The target was a DUF6894 family protein from Devosia, or possibly one domain of it. The binding site spanned an acidic helical surface, the neighboring strands and a loop, with hydrophobic side chains among the charges. The binder was a 126-residue nanobody.

Target sequence: MSVFYFDVVQNGDLEIDHVGIECRNIEHAQAEAQRAAMEMAMELGASELVLKIVVADQNYRQVLWLTIMIASGEIQPLAETRH

Starting nanobody: QVQLQESGGGLVQAGGSLTLSCAVSGLNIFLFAMGWFRQAPGKEREFVAAIFRSDGSTYYTDSVKGRFTISRDNAKNTVFLQMNSLKPEDTAVYYCAAARTTNIDGLYPPEDYNYWGQGTQVTVSS

Co-folded model of the target and the binder:
Amino acid sequence: MSVFYFDVVQNGDLEIDHVGIECRNIEHAQAEAQRAAMEMAMELGASELVLKIVVADQNYRQVLWLTIMIASGEIQPLAETRH
Amino acid sequence: QVQLQESGGGLVQAGGSLTLSCAVSGLNIFLFAMGWFRQAPGKEREFVAAIFRSDGSTYYTDSVKGRFTISRDNAKNTVFLQMNSLKPEDTAVYYCAAARTTNIDGLYPPEDYNYWGQGTQVTVSS
């Protein structure tokens, strides 16, 4: 068991984790980051989103990161392509 | 170890106000949905209010809308419940809770919450 820190960058805005979460190992910390990122993305419901979580260990060394990106756009037909 | 510690409860006259606080250790509140529940004697624990982790959207049970306000301070890792225009029907033990999963329609049964505080008594006298 060790404490991991989860800094969040959401559309350029940084939230530094000064508290941390006790996890069994780095794999547990990765799962926690994945869950949190997915839940945050779902809550926002945005058509465009850049959400990054950086995980640091108990010595404040960055050990993993993940990013969720959502982008969308209309497809503009060109020369009436048939499929 | 995750600990949620409520404070600010007490005895207040009807029409009065109280602010409840929930100091959290062992997790950061901005990665969780945070909520308040209450339990009156002989009744089930019922949902009062919740605040989402990302955009801070809030949800309230109908009986407290316009009177209660949930808020948070991420720097202090603390959640608040401002209770105004208190009624005797608001008398209960109030619990702070944290949920890993978000219910986006605002309905939060107690079984969705993973971490709970010990509760603080609020008593509203006529």

Residues are numbered sequentially along each chain, not by an antibody scheme. All structures and binding effects were computed, not measured, and may be mistaken. Each mutant was built on and compared with the working design, the best so far, and its replacements were discarded unless it ranked higher.

## Mutant 1: positions 32 and 53

Phe32 in CDR1, which rested on target Ile21, went to Leu. Arg53 in CDR2, salt-bridged to target Glu39 and Glu43, went to Ala. The pair was predicted to impair binding severely, and no reliable pose emerged. Ala cannot form salt bridges, but either replacement could have been responsible.

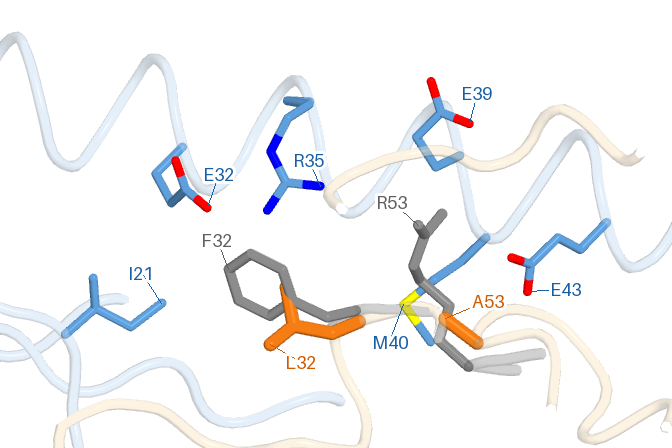
Phe32 to Leu and Arg53 to Ala, overlaid on the earlier pose near target Ile21, Glu39 and Glu43, with old side chains gray, new ones orange and target residues blue. Here and below, any dashes link polar atoms that lie close in one sampled model; the description keeps to bonds found in a majority of the models.

## Mutant 2: positions 31 and 53

Leu31 in CDR1, which lay against target Phe6 and Ala36, was changed to Asp, while Arg53 traded its glutamate-pairing charge for Asn. This mutant ranked far lower, with an uncertain placement. Both replacements made the nanobody more negative, probably a poor match for an acidic site.

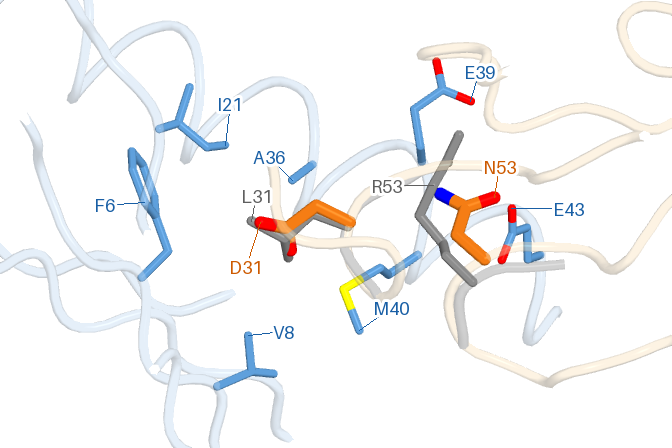
Leu31 to Asp and Arg53 to Asn, overlaid on the earlier pose near target Phe6, Ala36, Glu39 and Glu43.

## Mutant 3: position 53

Arg53 to Tyr was tested alone. Besides its salt bridges, the arginine had packed against target Met40. The replacement was computed to be strongly unfavorable and gave no dependable complex. Bulk apparently could not substitute for positive charge, even though target Arg35 lay nearby.

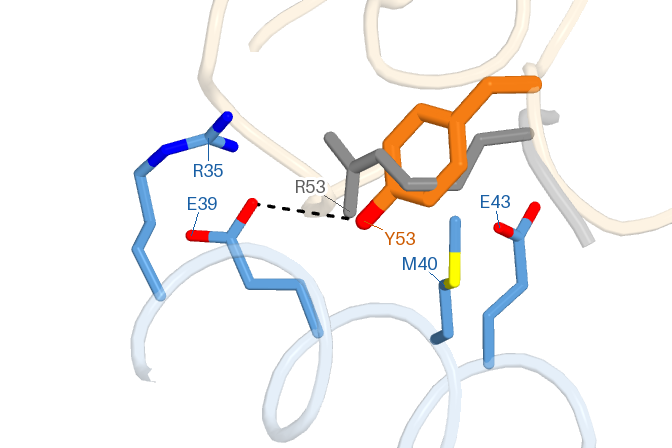
Arg53 to Tyr beside target Arg35, Glu39, Met40 and Glu43.

## Mutant 4: positions 31 and 102

Leu31 to Pro altered the contact with target Phe6 and Ala36. It came with Thr102 to Arg in CDR3, where the threonine had hydrogen-bonded to target Glu39 and Glu43. The mutant underperformed badly in silico and could not be placed with confidence. Proline may have distorted CDR1, or arginine may have crowded the helix.

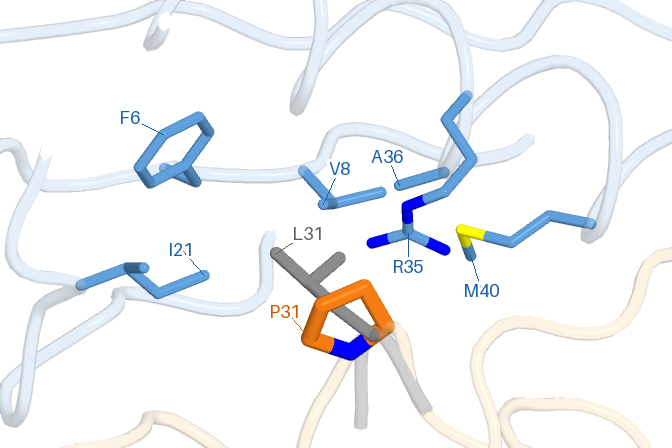
Leu31 to Pro, overlaid on the earlier pose near target Phe6 and Ala36.

## Mutant 5: positions 32 and 104

Phe32, the partner of target Ile21, became Val, and Ile104 in CDR3, which only grazed target Met42, became Arg. Together they were predicted to be damaging. With no trustworthy pose, the contacts offered no explanation.

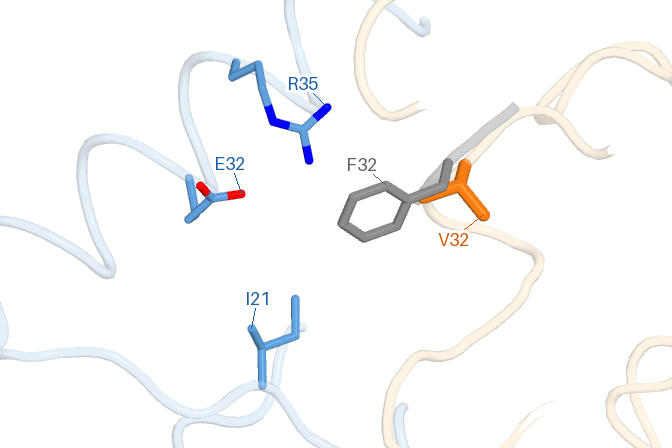
Phe32 to Val near target Ile21, Glu32 and Arg35.

## Mutant 6: positions 54 and 101

Ser54 to Ala changed a CDR2 residue that touched target Met40 and Leu44 and hydrogen-bonded to Glu43. Thr101 to His changed a CDR3 residue that scarcely reached target Glu39. The combination was predicted to improve binding and became the working design.

Ala54 kept the packing and the backbone hydrogen bond but gave up the hydroxyl's bond. His101 lay against target Arg35 and Glu39 and hydrogen-bonded to the latter, while binder Arg53 lost its salt bridge to that glutamate. Histidine's longer reach and alanine's fit to nonpolar neighbors may both have helped.

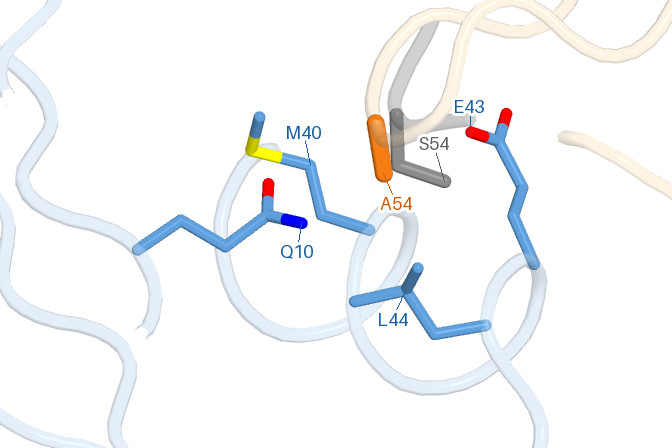
Ser54 to Ala beside target Met40, Glu43 and Leu44.

## Mutant 7: position 27

Leu27 in CDR1, lightly brushing target Val19, Gly20 and Ile21, was replaced by His. The mutant ranked lower. His27 packed against target Ile21 and hydrogen-bonded to Glu32, and binder Thr102 gained a bond to target Glu39, but binder Phe32 lost touch with Ile21. The new bonds may not have repaid the disturbance to CDR1.

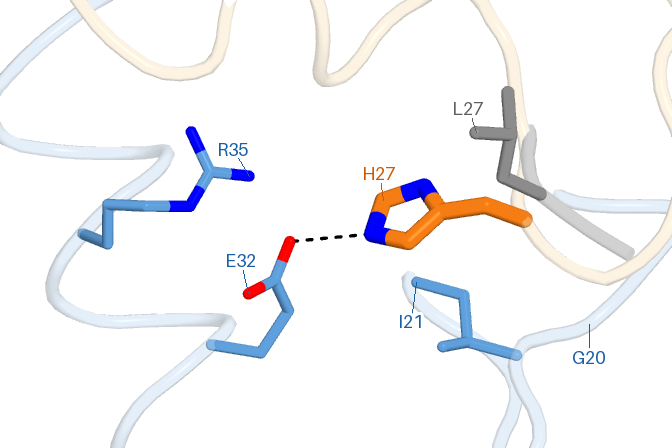
Leu27 to His near target Gly20, Ile21 and Glu32.

## Mutant 8: positions 31 and 55

Leu31 to Lys put a charge against target Phe6 and Ala36, and Asp55 to Arg reversed a CDR2 charge beside target Leu44. The prediction was highly unfavorable, with no credible pose. Both positions faced nonpolar partners, so the site's overall acidity probably offered little compensation.

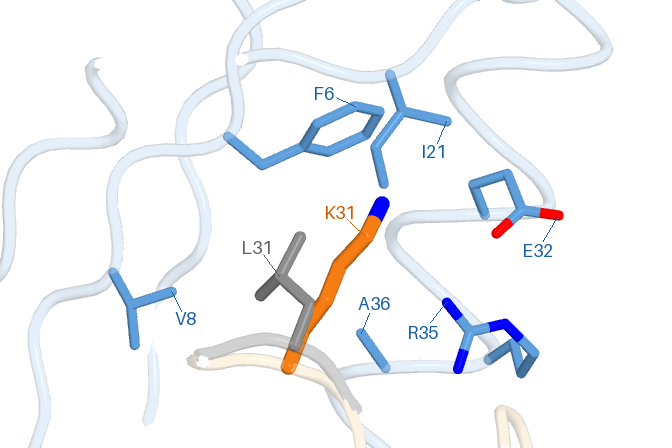
Leu31 to Lys, overlaid on the earlier pose near target Phe6, Val8 and Ala36.

## Mutant 9: position 28

Asn28 to Arg lengthened a CDR1 side chain that hydrogen-bonded to target Asp17. Binding was predicted to suffer greatly, and the pose became uncertain. Although arginine can pair with aspartate, the spacing here may have suited only a short side chain.

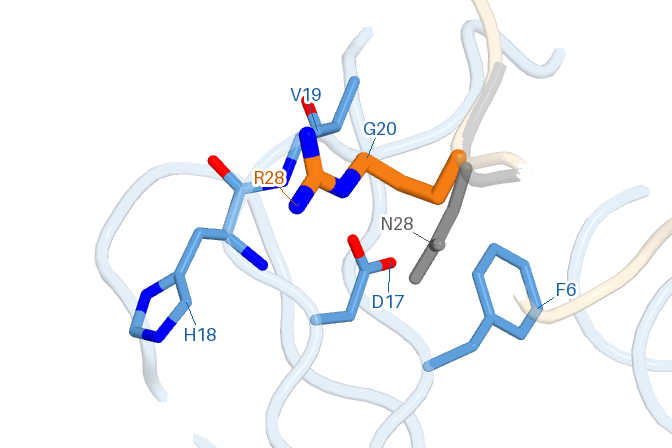
Asn28 to Arg, overlaid on the earlier pose near target Asp17 and Val19.

## Mutant 10: position 32

Phe32 to Leu was now tested alone, at the contact with target Ile21. It ranked far below the working design and yielded no reliable complex. Hydrophobicity was evidently insufficient, suggesting that the ring's size or shape mattered.

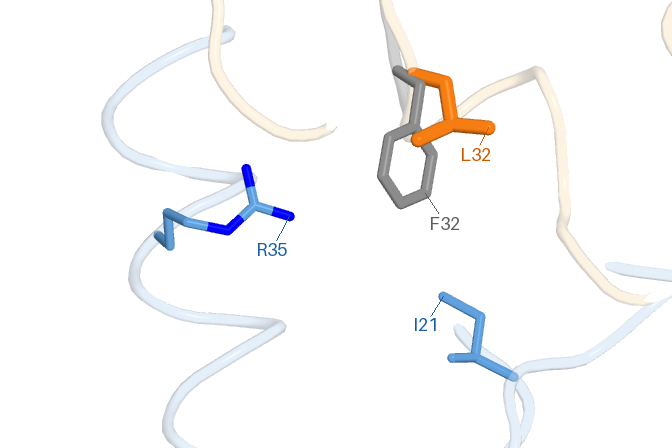
Phe32 to Leu near target Ile21 and Arg35.

## Mutant 11: position 100

Arg100 in CDR3 formed a salt bridge with target Glu32 while lying against the like-charged target Arg35. Arg100 to Tyr underperformed in silico. Tyrosine preserved the packing and backbone hydrogen bond with Arg35 but lost the salt bridge, which was probably worth more than relief from repulsion.

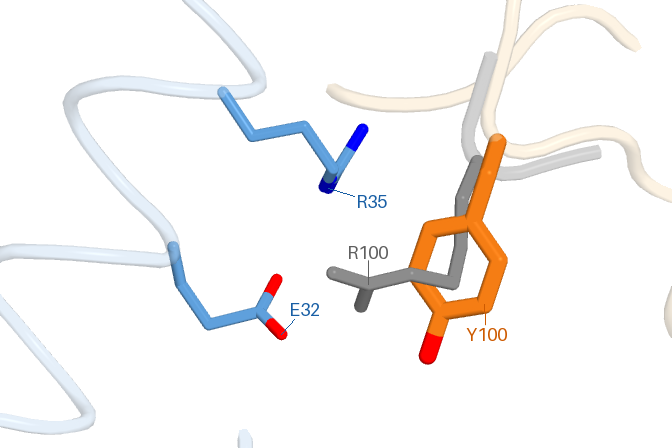
Arg100 to Tyr beside target Glu32 and Arg35.

## Mutant 12: position 32

Phe32 to Gln offered target Ile21 a polar amide in place of a ring. This was predicted to be very damaging, leaving the placement in doubt. Together with the leucine result, it suggested a need for the aromatic ring, perhaps to support CDR1.

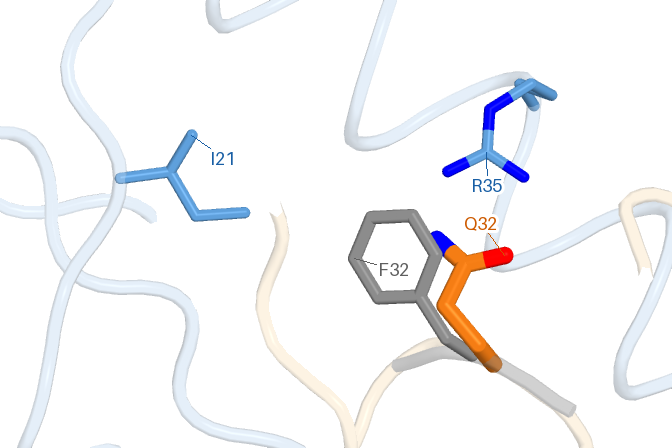
Phe32 to Gln near target Ile21 and Arg35.

## Mutant 13: positions 52 and 102

Phe52 in CDR2, which leaned on target Glu43, went to Arg. Thr102, hydrogen-bonded to target Glu39 and Glu43, went to Gly. The pair was computed to be favorable and was carried forward.

Arg52 still packed against target Glu43 and added a hydrogen bond to its backbone. Gly102 retained only the backbone bond to target Glu39, and binder Arg53 recovered its salt bridge to that residue. Extra positive charge and reduced crowding were both plausible causes, though neither replacement was tested alone.

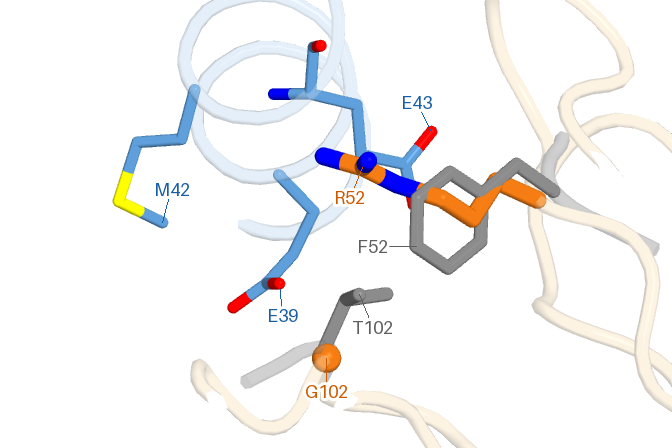
Phe52 to Arg and Thr102 to Gly near target Glu39, Met42 and Glu43.

## Mutant 14: position 31

Leu31 to Phe enlarged the side chain facing target Phe6 and Ala36, at a position also making a backbone hydrogen bond with target Arg35. The mutant ranked much lower. Phe31 kept those contacts and also reached target Val8 and Met40, but binder Phe30 lost its packing against target Val8, Glu15 and Ile16. The larger ring seemed to displace its neighbor, outweighing its own gains.

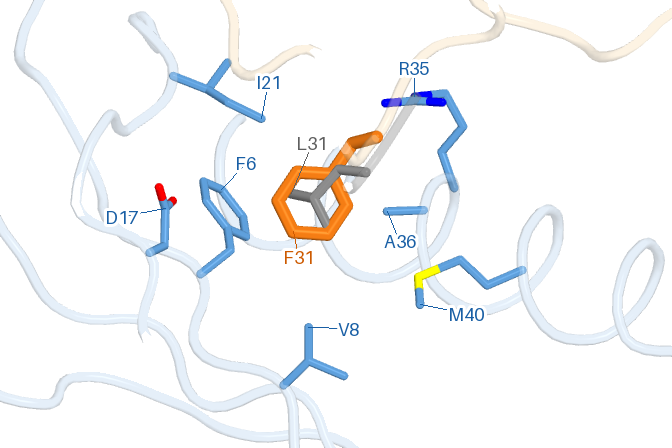
Leu31 to Phe among target Phe6, Val8, Ala36 and Met40.

## Mutant 15: position 30

Phe30 in CDR1 lay across target Val8, Glu15, Ile16 and Asp17. Phe30 to Arg was predicted to be advantageous and entered the working design.

Arg30 packed against target Val8, Glu15 and Met40, salt-bridged to Glu15 and hydrogen-bonded to Gln10. Binder Ala54 also gained a backbone bond to target Gln10, although Asn28 and Phe32 lost their packing on target Asp17 and Ile21, respectively. Arginine probably suited this mixed surface because its stem covered nonpolar atoms while its tip found polar partners.

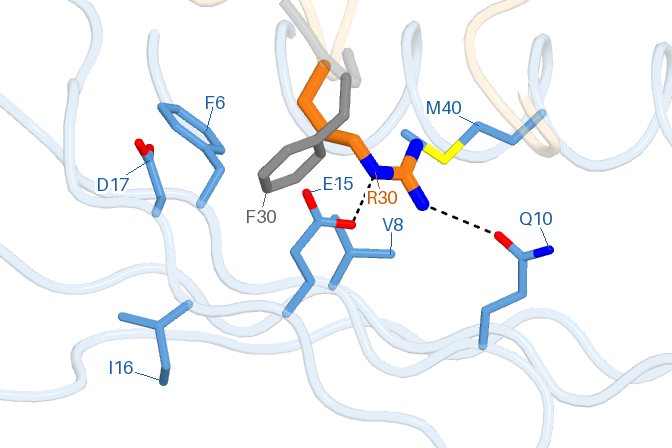
Phe30 to Arg among target Val8, Gln10, Glu15 and Met40.

## Mutant 16: positions 31 and 54

Leu31, now touching target Phe6, Ile21 and Ala36, became Met. Ala54, nestled against target Met40, Glu43 and Leu44, became Asp. A steep loss of binding was predicted, without a dependable pose. Aspartate may have been repelled by Glu43, though methionine could also have fitted poorly.

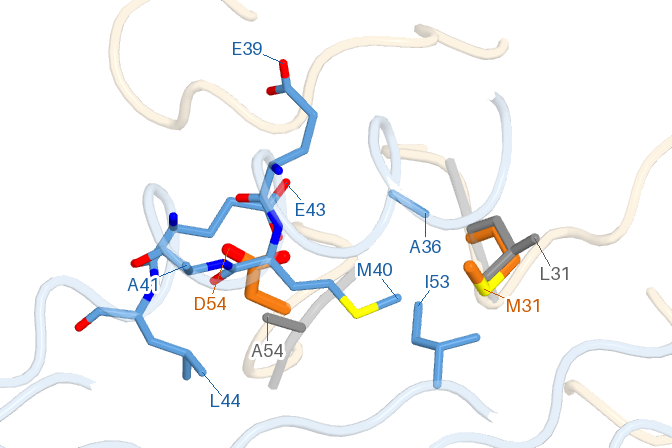
Leu31 to Met and Ala54 to Asp, overlaid on the earlier pose near target Ala36, Met40, Glu43 and Leu44.

## Mutant 17: positions 31 and 55

Leu31 to Asp placed a carboxylate at the patch around target Phe6, and Asp55 to Pro changed the contact with target Leu44. The mutant fell far behind in silico, with no convincing placement. A buried charge or a constrained CDR2 backbone could each explain this.

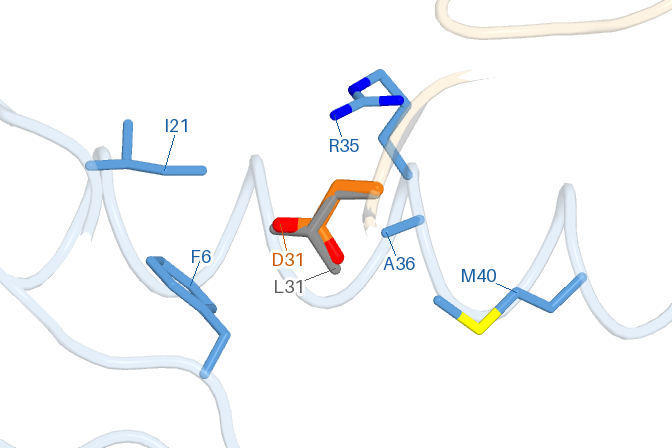
Leu31 to Asp, overlaid on the earlier pose near target Phe6, Ile21 and Ala36.

## Mutant 18: positions 52 and 53

Arg52 to Ile and Arg53 to Gly removed the side chains bonding to the backbone of target Glu43 and to the carboxylates of Glu39 and Glu43, respectively. The result was computed to be strongly unfavorable, and no reliable pose was found. CDR2 had probably lost its electrostatic hold on the helix.

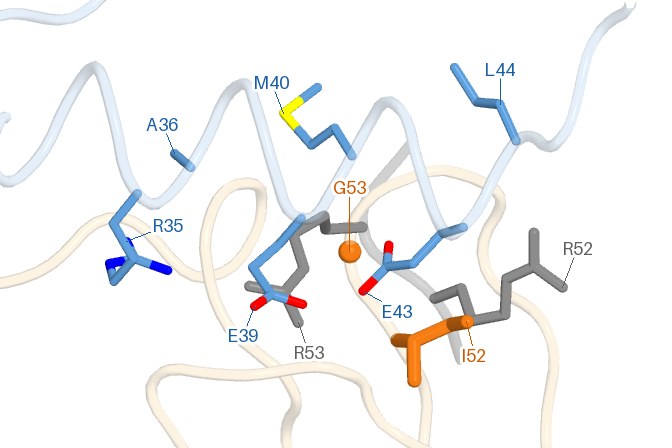
Arg52 to Ile and Arg53 to Gly near target Glu39, Met40 and Glu43.

## What the predictions favored

The best design was mutant 15, carrying Phe30 to Arg, Phe52 to Arg, Ser54 to Ala, Thr101 to His and Thr102 to Gly. It ranked far above the starting nanobody, with a confidently predicted interface.

Final nanobody: QVQLQESGGGLVQAGGSLTLSCAVSGLNIRLFAMGWFRQAPGKEREFVAAIRRADGSTYYTDSVKGRFTISRDNAKNTVFLQMNSLKPEDTAVYYCAAARHGNIDGLYPPEDYNYWGQGTQVTVSS

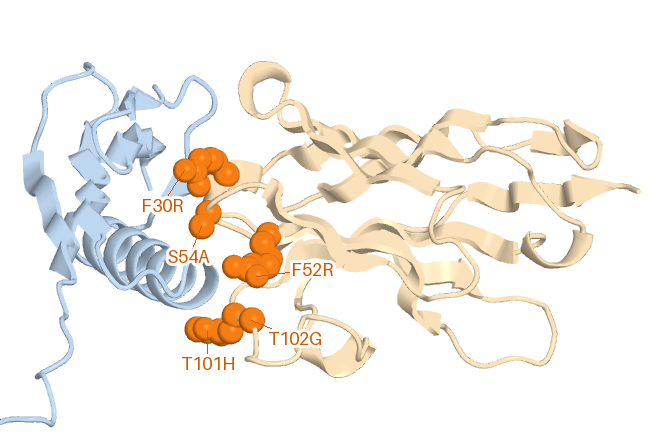
The final complex, with the target pale blue, the nanobody pale orange and side chains differing from the start as orange spheres.

The predictions favored arginines that reached specific acidic partners: binder Arg30 to target Glu15, Arg53 to Glu39 and Glu43, and Arg100 to Glu32. Around the same target helix, binder Arg52 with Gly102, and Ala54 with His101, were favored as pairs, combining long polar side chains with small ones.

In CDR1, the predictions favored Leu31 against target Phe6, Ile21 and Ala36, and the short, polar Asn28 at target Asp17. Binder Phe32 also appeared important, although its final contact was target Arg35 rather than Ile21, so packing on Ile21 alone did not explain its value.

The changes to avoid were removing the salt-bridging arginines, replacing the ring at binder position 32, and enlarging position 31. Charge at position 31 and an acid at 54 were suspect too, though tested only in combinations. Positive charge appeared useful only where the side chain fitted and had a partner within reach.